# A helical minibinder against a cyanobacterial hydrogenase maturation protease

Let's begin with a glutamate. It sits on a helix of our target, a hydrogenase maturation protease from Cyanophyceae, and side chains from different binder helices converge on it. Whenever I speak of an effect on binding, or of a structure, I mean something computed and never measured.

Here is the target: MSCNRFLVIGYGNPLRGDDGVGQSVAERVASWQLAGVRSLAVHQLTPELVMELAEAETVIFVDAWIGAFDLETAAIRLEILQRTTPDDPAGHAMDPRTLLVLTELLENHQPQAYQLLIPAQQFEFSEEFSALTQRGMEQALATLKQLFALDQIDFFLQSNQCIDQGRLL

And here is the 69-residue starting binder: MSVYEEIEKEMEGMSPRSRKVMEKLLNVIRERDGDFDVFSEEALEAYRKNKGSLYDVAIDLLLERYRRQ

Folding the sequences together gives this model.
């Protein structure tokens, strides 16, 4: 088999509280042992991951999302990733968009790509995630199960957006 | 020591996975820029002082060229 239908890459530092949630999601997805789904838990994104991305039709990056959250309304975010780098590059760390660019340049391959962001608020050492992040993790796992079954992530996301091309036809 | 000899020495110290990626980087750079003209000694020296390894320099140079397109 030369291609997985889905590759999940969960990343973050499990020693930094909620920052480990991407890895926990990836570990749980791996435990499902689903045909056509590969899941990797890594500490950080590295250029070597282009080799795994080259074998995937769709990649979903799972990460903690730092912000000011209202626990009552906070929810995960699932976003389409573009292969462009930001106009104003912020740092020197490898990020999902840069990794996608490298995959195109080095492997001549362009997986469909999404980022799944889980609200996070506590980064001190802890054996458990905050209530906010625990709820987000459960939402992420449920969403991933649904997406793997639907096989139509782009259609799902576009049906939840206002798309205006002027006229139909 | 030539730039190419420095690259080869750095590759000897890499893991097998990193070496494979470095080889792909170099091949793409050759195909786009010929004989590594983008790796002028002045440019590499400046980037090396900021990045610390030729692996990171090669990645940044390739990404910089992508952004300019």

That glutamate is the target's E48, flanked by P47, M51 and E52. Another target helix presents T98, V101, L102, L105, L106 and E107, and a loop runs from T85 through A90. The binder meets them with its helices 2 and 4. In each round a script makes one or more swaps, always in the binder, and we compare the result with the parent, the best design so far.

## Helix 2 and the tip of helix 4

We start with V21N, after which the binder is predicted to bind far more loosely. In the parent, V21 on helix 2 rests against the target's E48; the variant has no reliable docked arrangement. Asparagine is similar in size but polar, so I infer that this spot needs a nonpolar surface, even beside a charged residue.

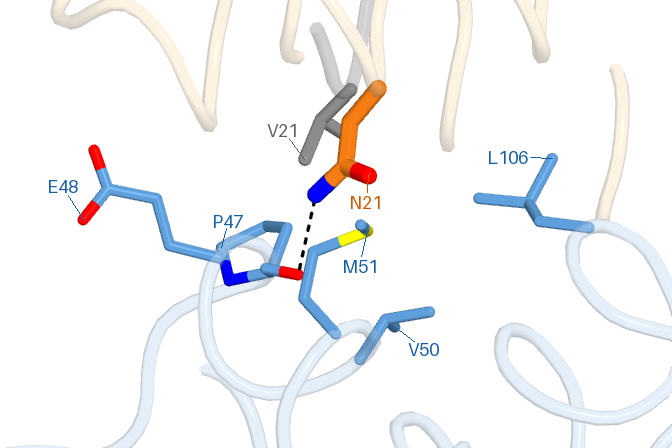
V21N near the target's P47, E48 and M51, with the old side chain gray, the new one orange and target residues blue. These views use one predicted model apiece and draw its polar contacts as dashes; the text counts only contacts that most of the models share.

Once E8L and V28L are introduced, the design becomes a weaker binder in the prediction. Position 8, on helix 1, makes no lasting target contact either way. On helix 2, V28 lies against the target's L106, whereas leucine meets L105 instead. The larger side chain may fit less well, but we can't separate the two swaps.

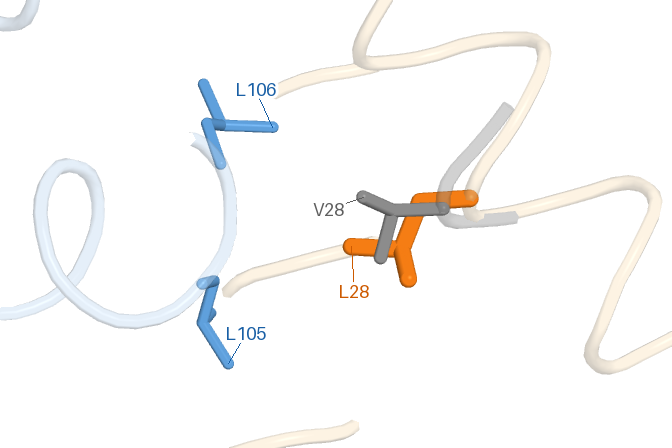
V28L beside the target's L105 and L106.

Our next entry, R17K with R67Y, is a predicted regression from the parent. R17 on helix 2 hydrogen-bonds to the backbone of the target's E48 and forms a salt bridge with E52. Lysine still leans on E48 and M51 but makes neither polar link, perhaps for lack of arginine's reach and branched head. On helix 4, tyrosine trades R67's hydrogen bond to the target's T85 for packing against T85 and P86. Either loss could matter.

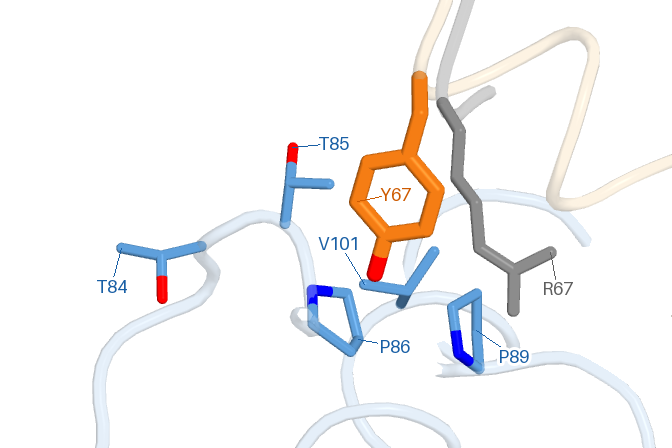
R67Y with the target's T85, P86 and their neighbors.

Against the parent, the variant carrying K24F and L63S loses heavily on predicted affinity. K24 on helix 2 lies along the target's L106 and pairs its charge with E107, while L63 on helix 4 covers T98 and L102. Phenylalanine can't form that salt bridge, and serine offers little hydrophobic surface. Both are plausible causes, but there is no trustworthy complex to inspect.

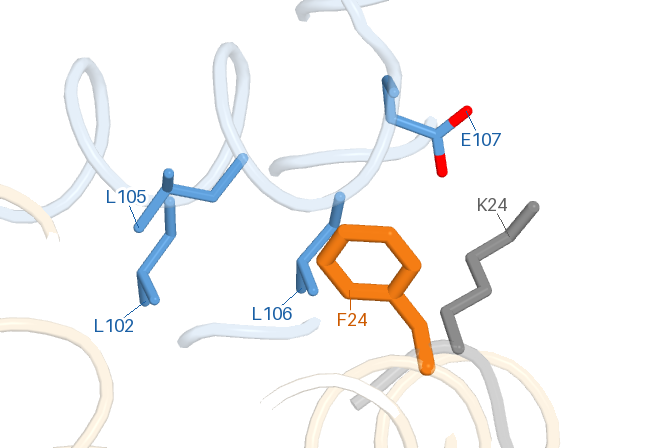
K24F, laid onto the parent's pose, near the target's L102, L105, L106 and E107.

## Helix 4 and the residues alongside it

Engineered into the parent, Y55A loosens predicted binding. Y55 on helix 4 packs against the target's P47 and E48 and hydrogen-bonds to E48; alanine keeps none of this. Elsewhere, the binder's R17 stops packing against E48 and its L63 loses L102, although V21 picks up M51. This swap comes alone, so the tyrosine evidently contributes. Is it the ring or the hydroxyl?

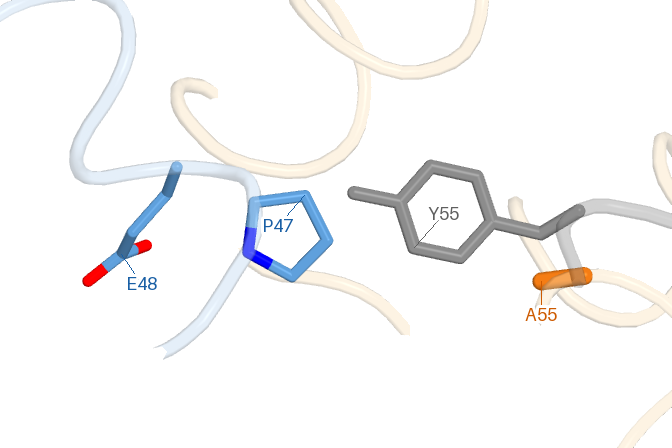
Y55A facing the target's P47 and E48.

After K24V and L62Y, the binder is expected to bind much more loosely. No convincing complex emerges, so I can only reason from the parent. Valine gives up the salt bridge to the target's E107, and tyrosine puts a bulky ring where L62, on helix 4, meets L105 and L106. Lost charge, crowding or both could be responsible.

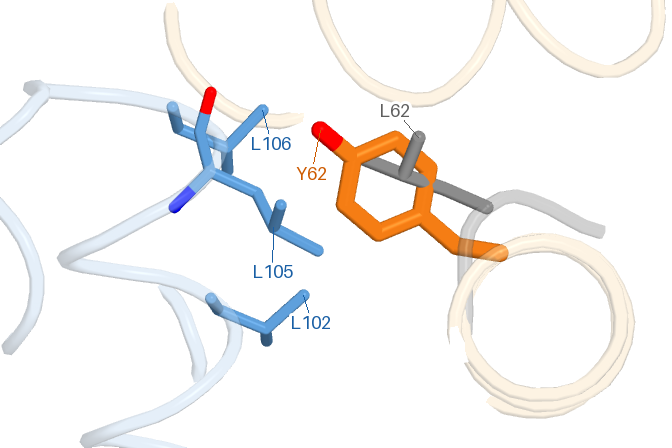
L62Y near the target's L102, L105 and L106.

With Y55F and L63M introduced, the binder is predicted to be neither tighter nor weaker. Phenylalanine stays against the target's P47 but loses E48, hydrogen bond included. Methionine keeps T98 and exchanges L102 for V101. Meanwhile, the binder's S18 gains packing on E48, and V21 reaches V50 and M51. Set beside Y55A, this suggests that the ring matters more than the hydroxyl, though the other changes could be compensating. We keep the parent.

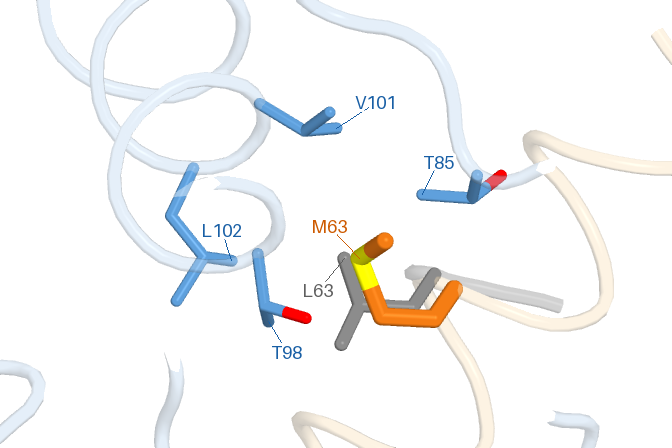
L63M among the target's T85, T98, V101 and L102.

The entry with K20L and V28A shows no predicted change from the parent. Leucine at position 20 of helix 2 rests on the target's M51 just as lysine does, so that contact probably depends on carbon rather than charge. Alanine at 28 only grazes L105 and L106, with no evident cost. Neither swap is kept.

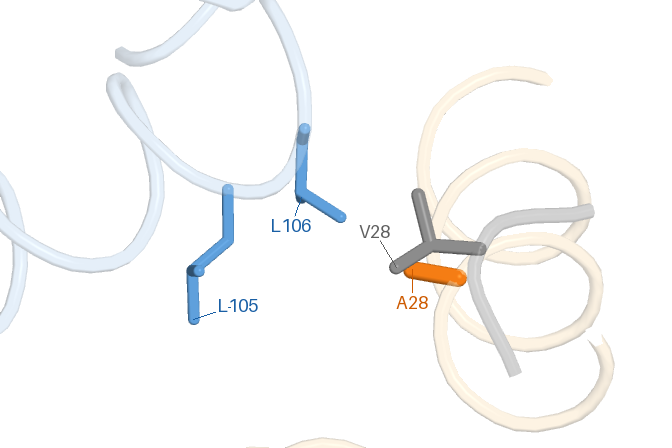
V28A opposite the target's L105 and L106.

Against the parent, the L62A variant wins on predicted affinity. Notice that contact actually shrinks: leucine presses on the target's L105 and L106, alanine just brushes L105, and the binder's V28 no longer packs against L106. The contacts don't explain the gain. Perhaps a small residue lets the helices settle more comfortably, which would also fit the result with tyrosine here. L62A goes into the parent.

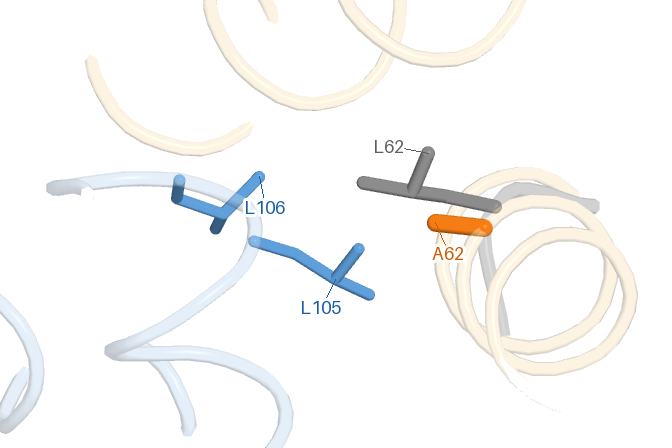
L62A beside the target's L105 and L106.

## The rim and the supporting scaffold

Added to this new parent, I29L and G52K tighten predicted binding. Position 29 on helix 2 has no stable target contact before or after. Position 52, in a binder loop, goes from no steady contact to a faint touch on the target's P89. That is little to build an explanation on; an effect on the binder's own shape is possible, and neither swap can take the credit alone. Both are carried forward.

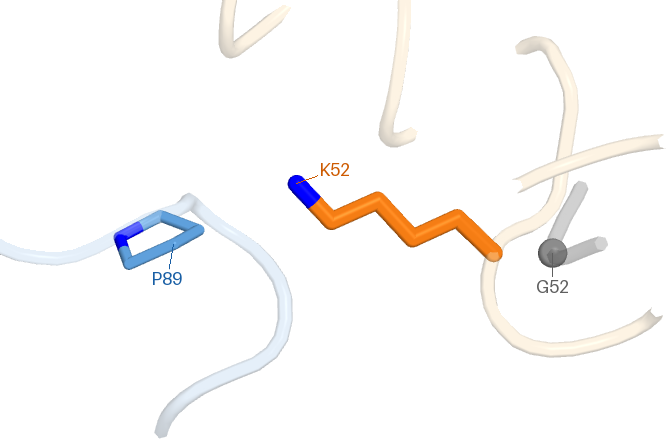
G52K near the target's P89.

After L25M and R68E, the binder is predicted to bind more loosely. At position 25 on helix 2, methionine lies against the target's L106, as leucine does. Position 68 on helix 4 stays clear of the target, while the binder's R67 gains a hydrogen bond to T85. The contacts leave the loss unexplained, though methionine's flexibility or the charge reversal might contribute.

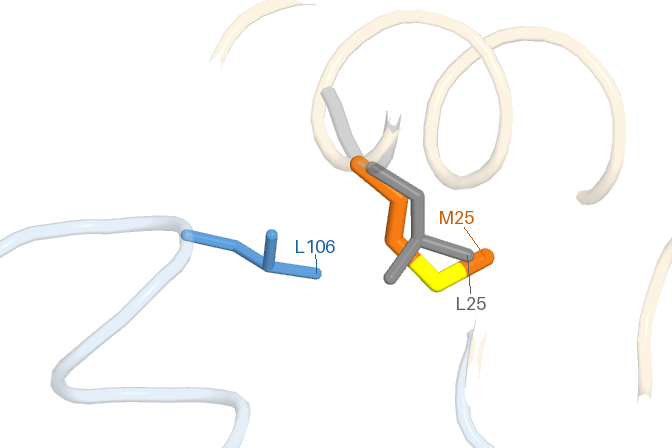
L25M against the target's L106.

Once D37K is introduced, the design is expected to be neither a tighter nor a weaker binder. This loop position makes no steady target contact with either charge, which probably explains the indifference. The parent stands.

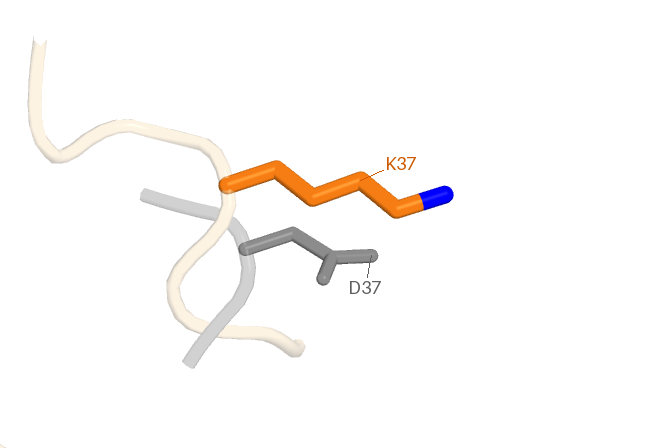
D37K, with no target residue close enough to be drawn.

The Y4K entry brings no predicted change from the parent. On helix 1, neither the ring nor the lysine engages the target, and we keep the tyrosine.

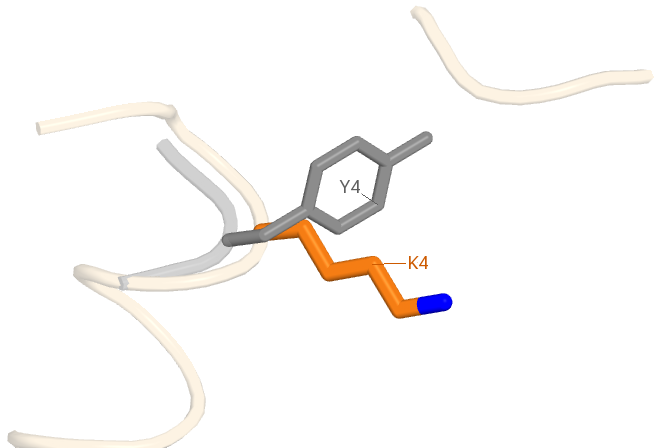
Y4K, with no target residue near enough to appear.

## The leucine patch, the acidic patch and helix 1

Against the parent, the variant with L25K and I59V loses badly on predicted affinity. L25 covers the target's L106, and I59 on helix 4 now spans P47, A90 and L102. The variant has no dependable pose. I suspect the cost of placing a charge against a leucine, although the shorter valine could also leave a gap.

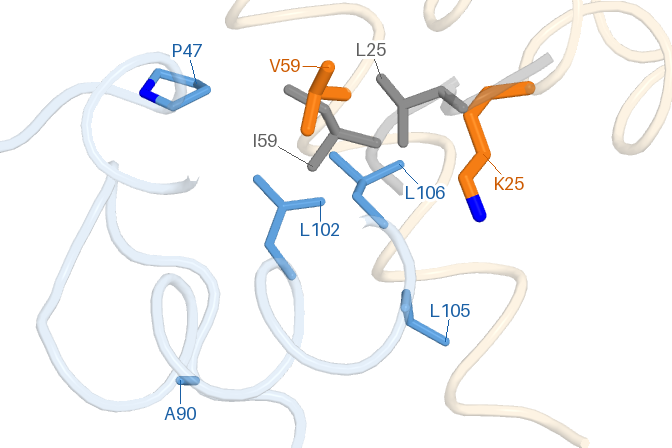
I59V and L25K with the target's P47, A90, L102, L105 and L106.

Engineered into the parent, L25M and V28I loosen predicted binding. Methionine again keeps the target's L106, and isoleucine packs against L105 and L106, which valine now only skims. So more contact needn't help. Both enlargements at 28 appear in losing variants, hinting at limited room, but methionine at 25 is an equally good suspect.

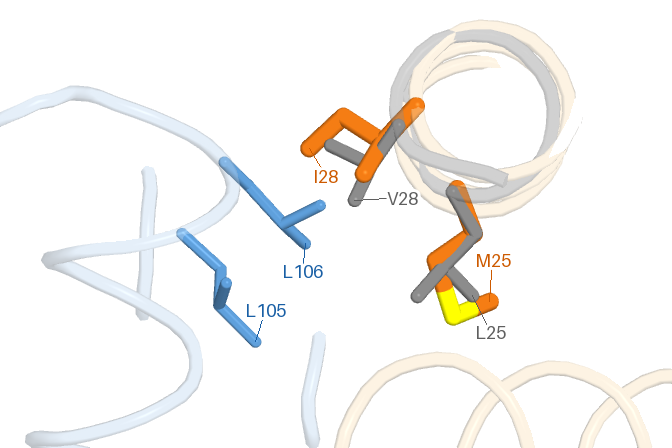
V28I and L25M facing the target's L105 and L106.

After R17E and L25M, the binder is expected to bind more loosely. Glutamate at 17 still touches the target's E48 but loses the backbone hydrogen bond, the M51 contact and the E52 salt bridge. The binder's S18 also stops packing against E48, and I59 loses L102. An acid facing acids is probably unfavorable. Still, L25M, again resting on L106, is present too; it accompanies a predicted loss every time and is never tested alone.

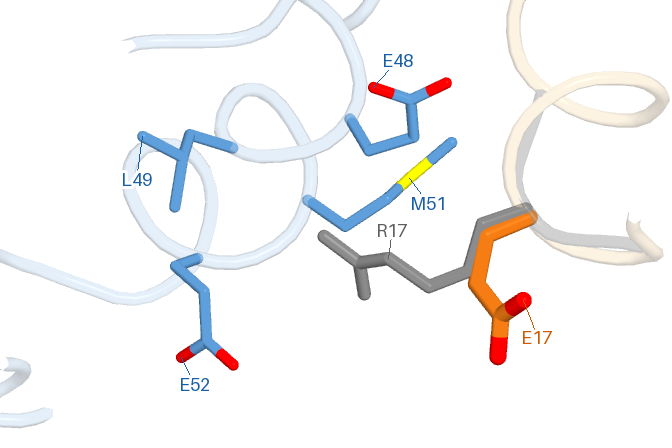
R17E near the target's E48, L49, M51 and E52.

With Y4R introduced, the binder is predicted to be neither tighter nor weaker. Like tyrosine and lysine at this helix 1 position, arginine finds no lasting partner on the target, and the parent stays.

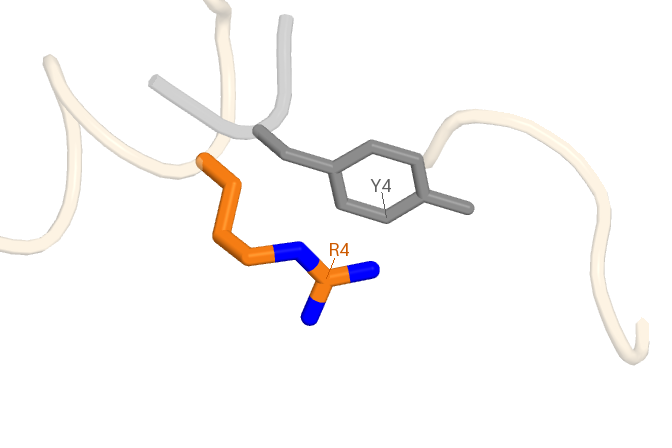
Y4R, with no target residue within drawing range.

## The whole interface

The best design carries I29L, G52K and L62A, and it is predicted to bind better than the start, with a confidently modelled interface.

Here is its sequence: MSVYEEIEKEMEGMSPRSRKVMEKLLNVLRERDGDFDVFSEEALEAYRKNKKSLYDVAIDLALERYRRQ

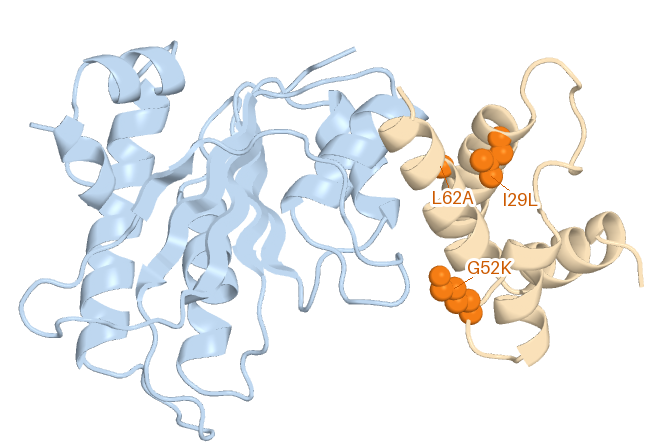
The final complex, with the target pale blue, the binder pale orange and the side chains that differ from the start as orange spheres.

So what does this target want? Around its E48, M51 and E52, the predictions favor a binder with arginine at 17, nonpolar valine at 21 and an aromatic ring at 55, with S18 adding a hydrogen bond to E48. Position 20 seems to accept lysine or leucine.

Across the target's hydrophobic helix, they favor leucine at binder position 25, isoleucine at 59 and leucine or methionine at 63, with K24 reaching E107. That evidence comes from paired swaps, so hold it loosely. In the final model, the binder's Y66 also covers V101 and L105 and hydrogen-bonds to E104, while D60 hydrogen-bonds to the backbone of A90; neither is tested by a swap.

The predictions favor small side chains near the target's L105 and L106: alanine at binder position 62 and, less certainly, nothing larger than valine at 28. They also favor L29 and K52 as a pair. What they disfavor is a polar residue at 21 or a missing ring at 55, and probably an acid at 17, an uncharged residue at 24, methionine or lysine at 25, and serine at 63.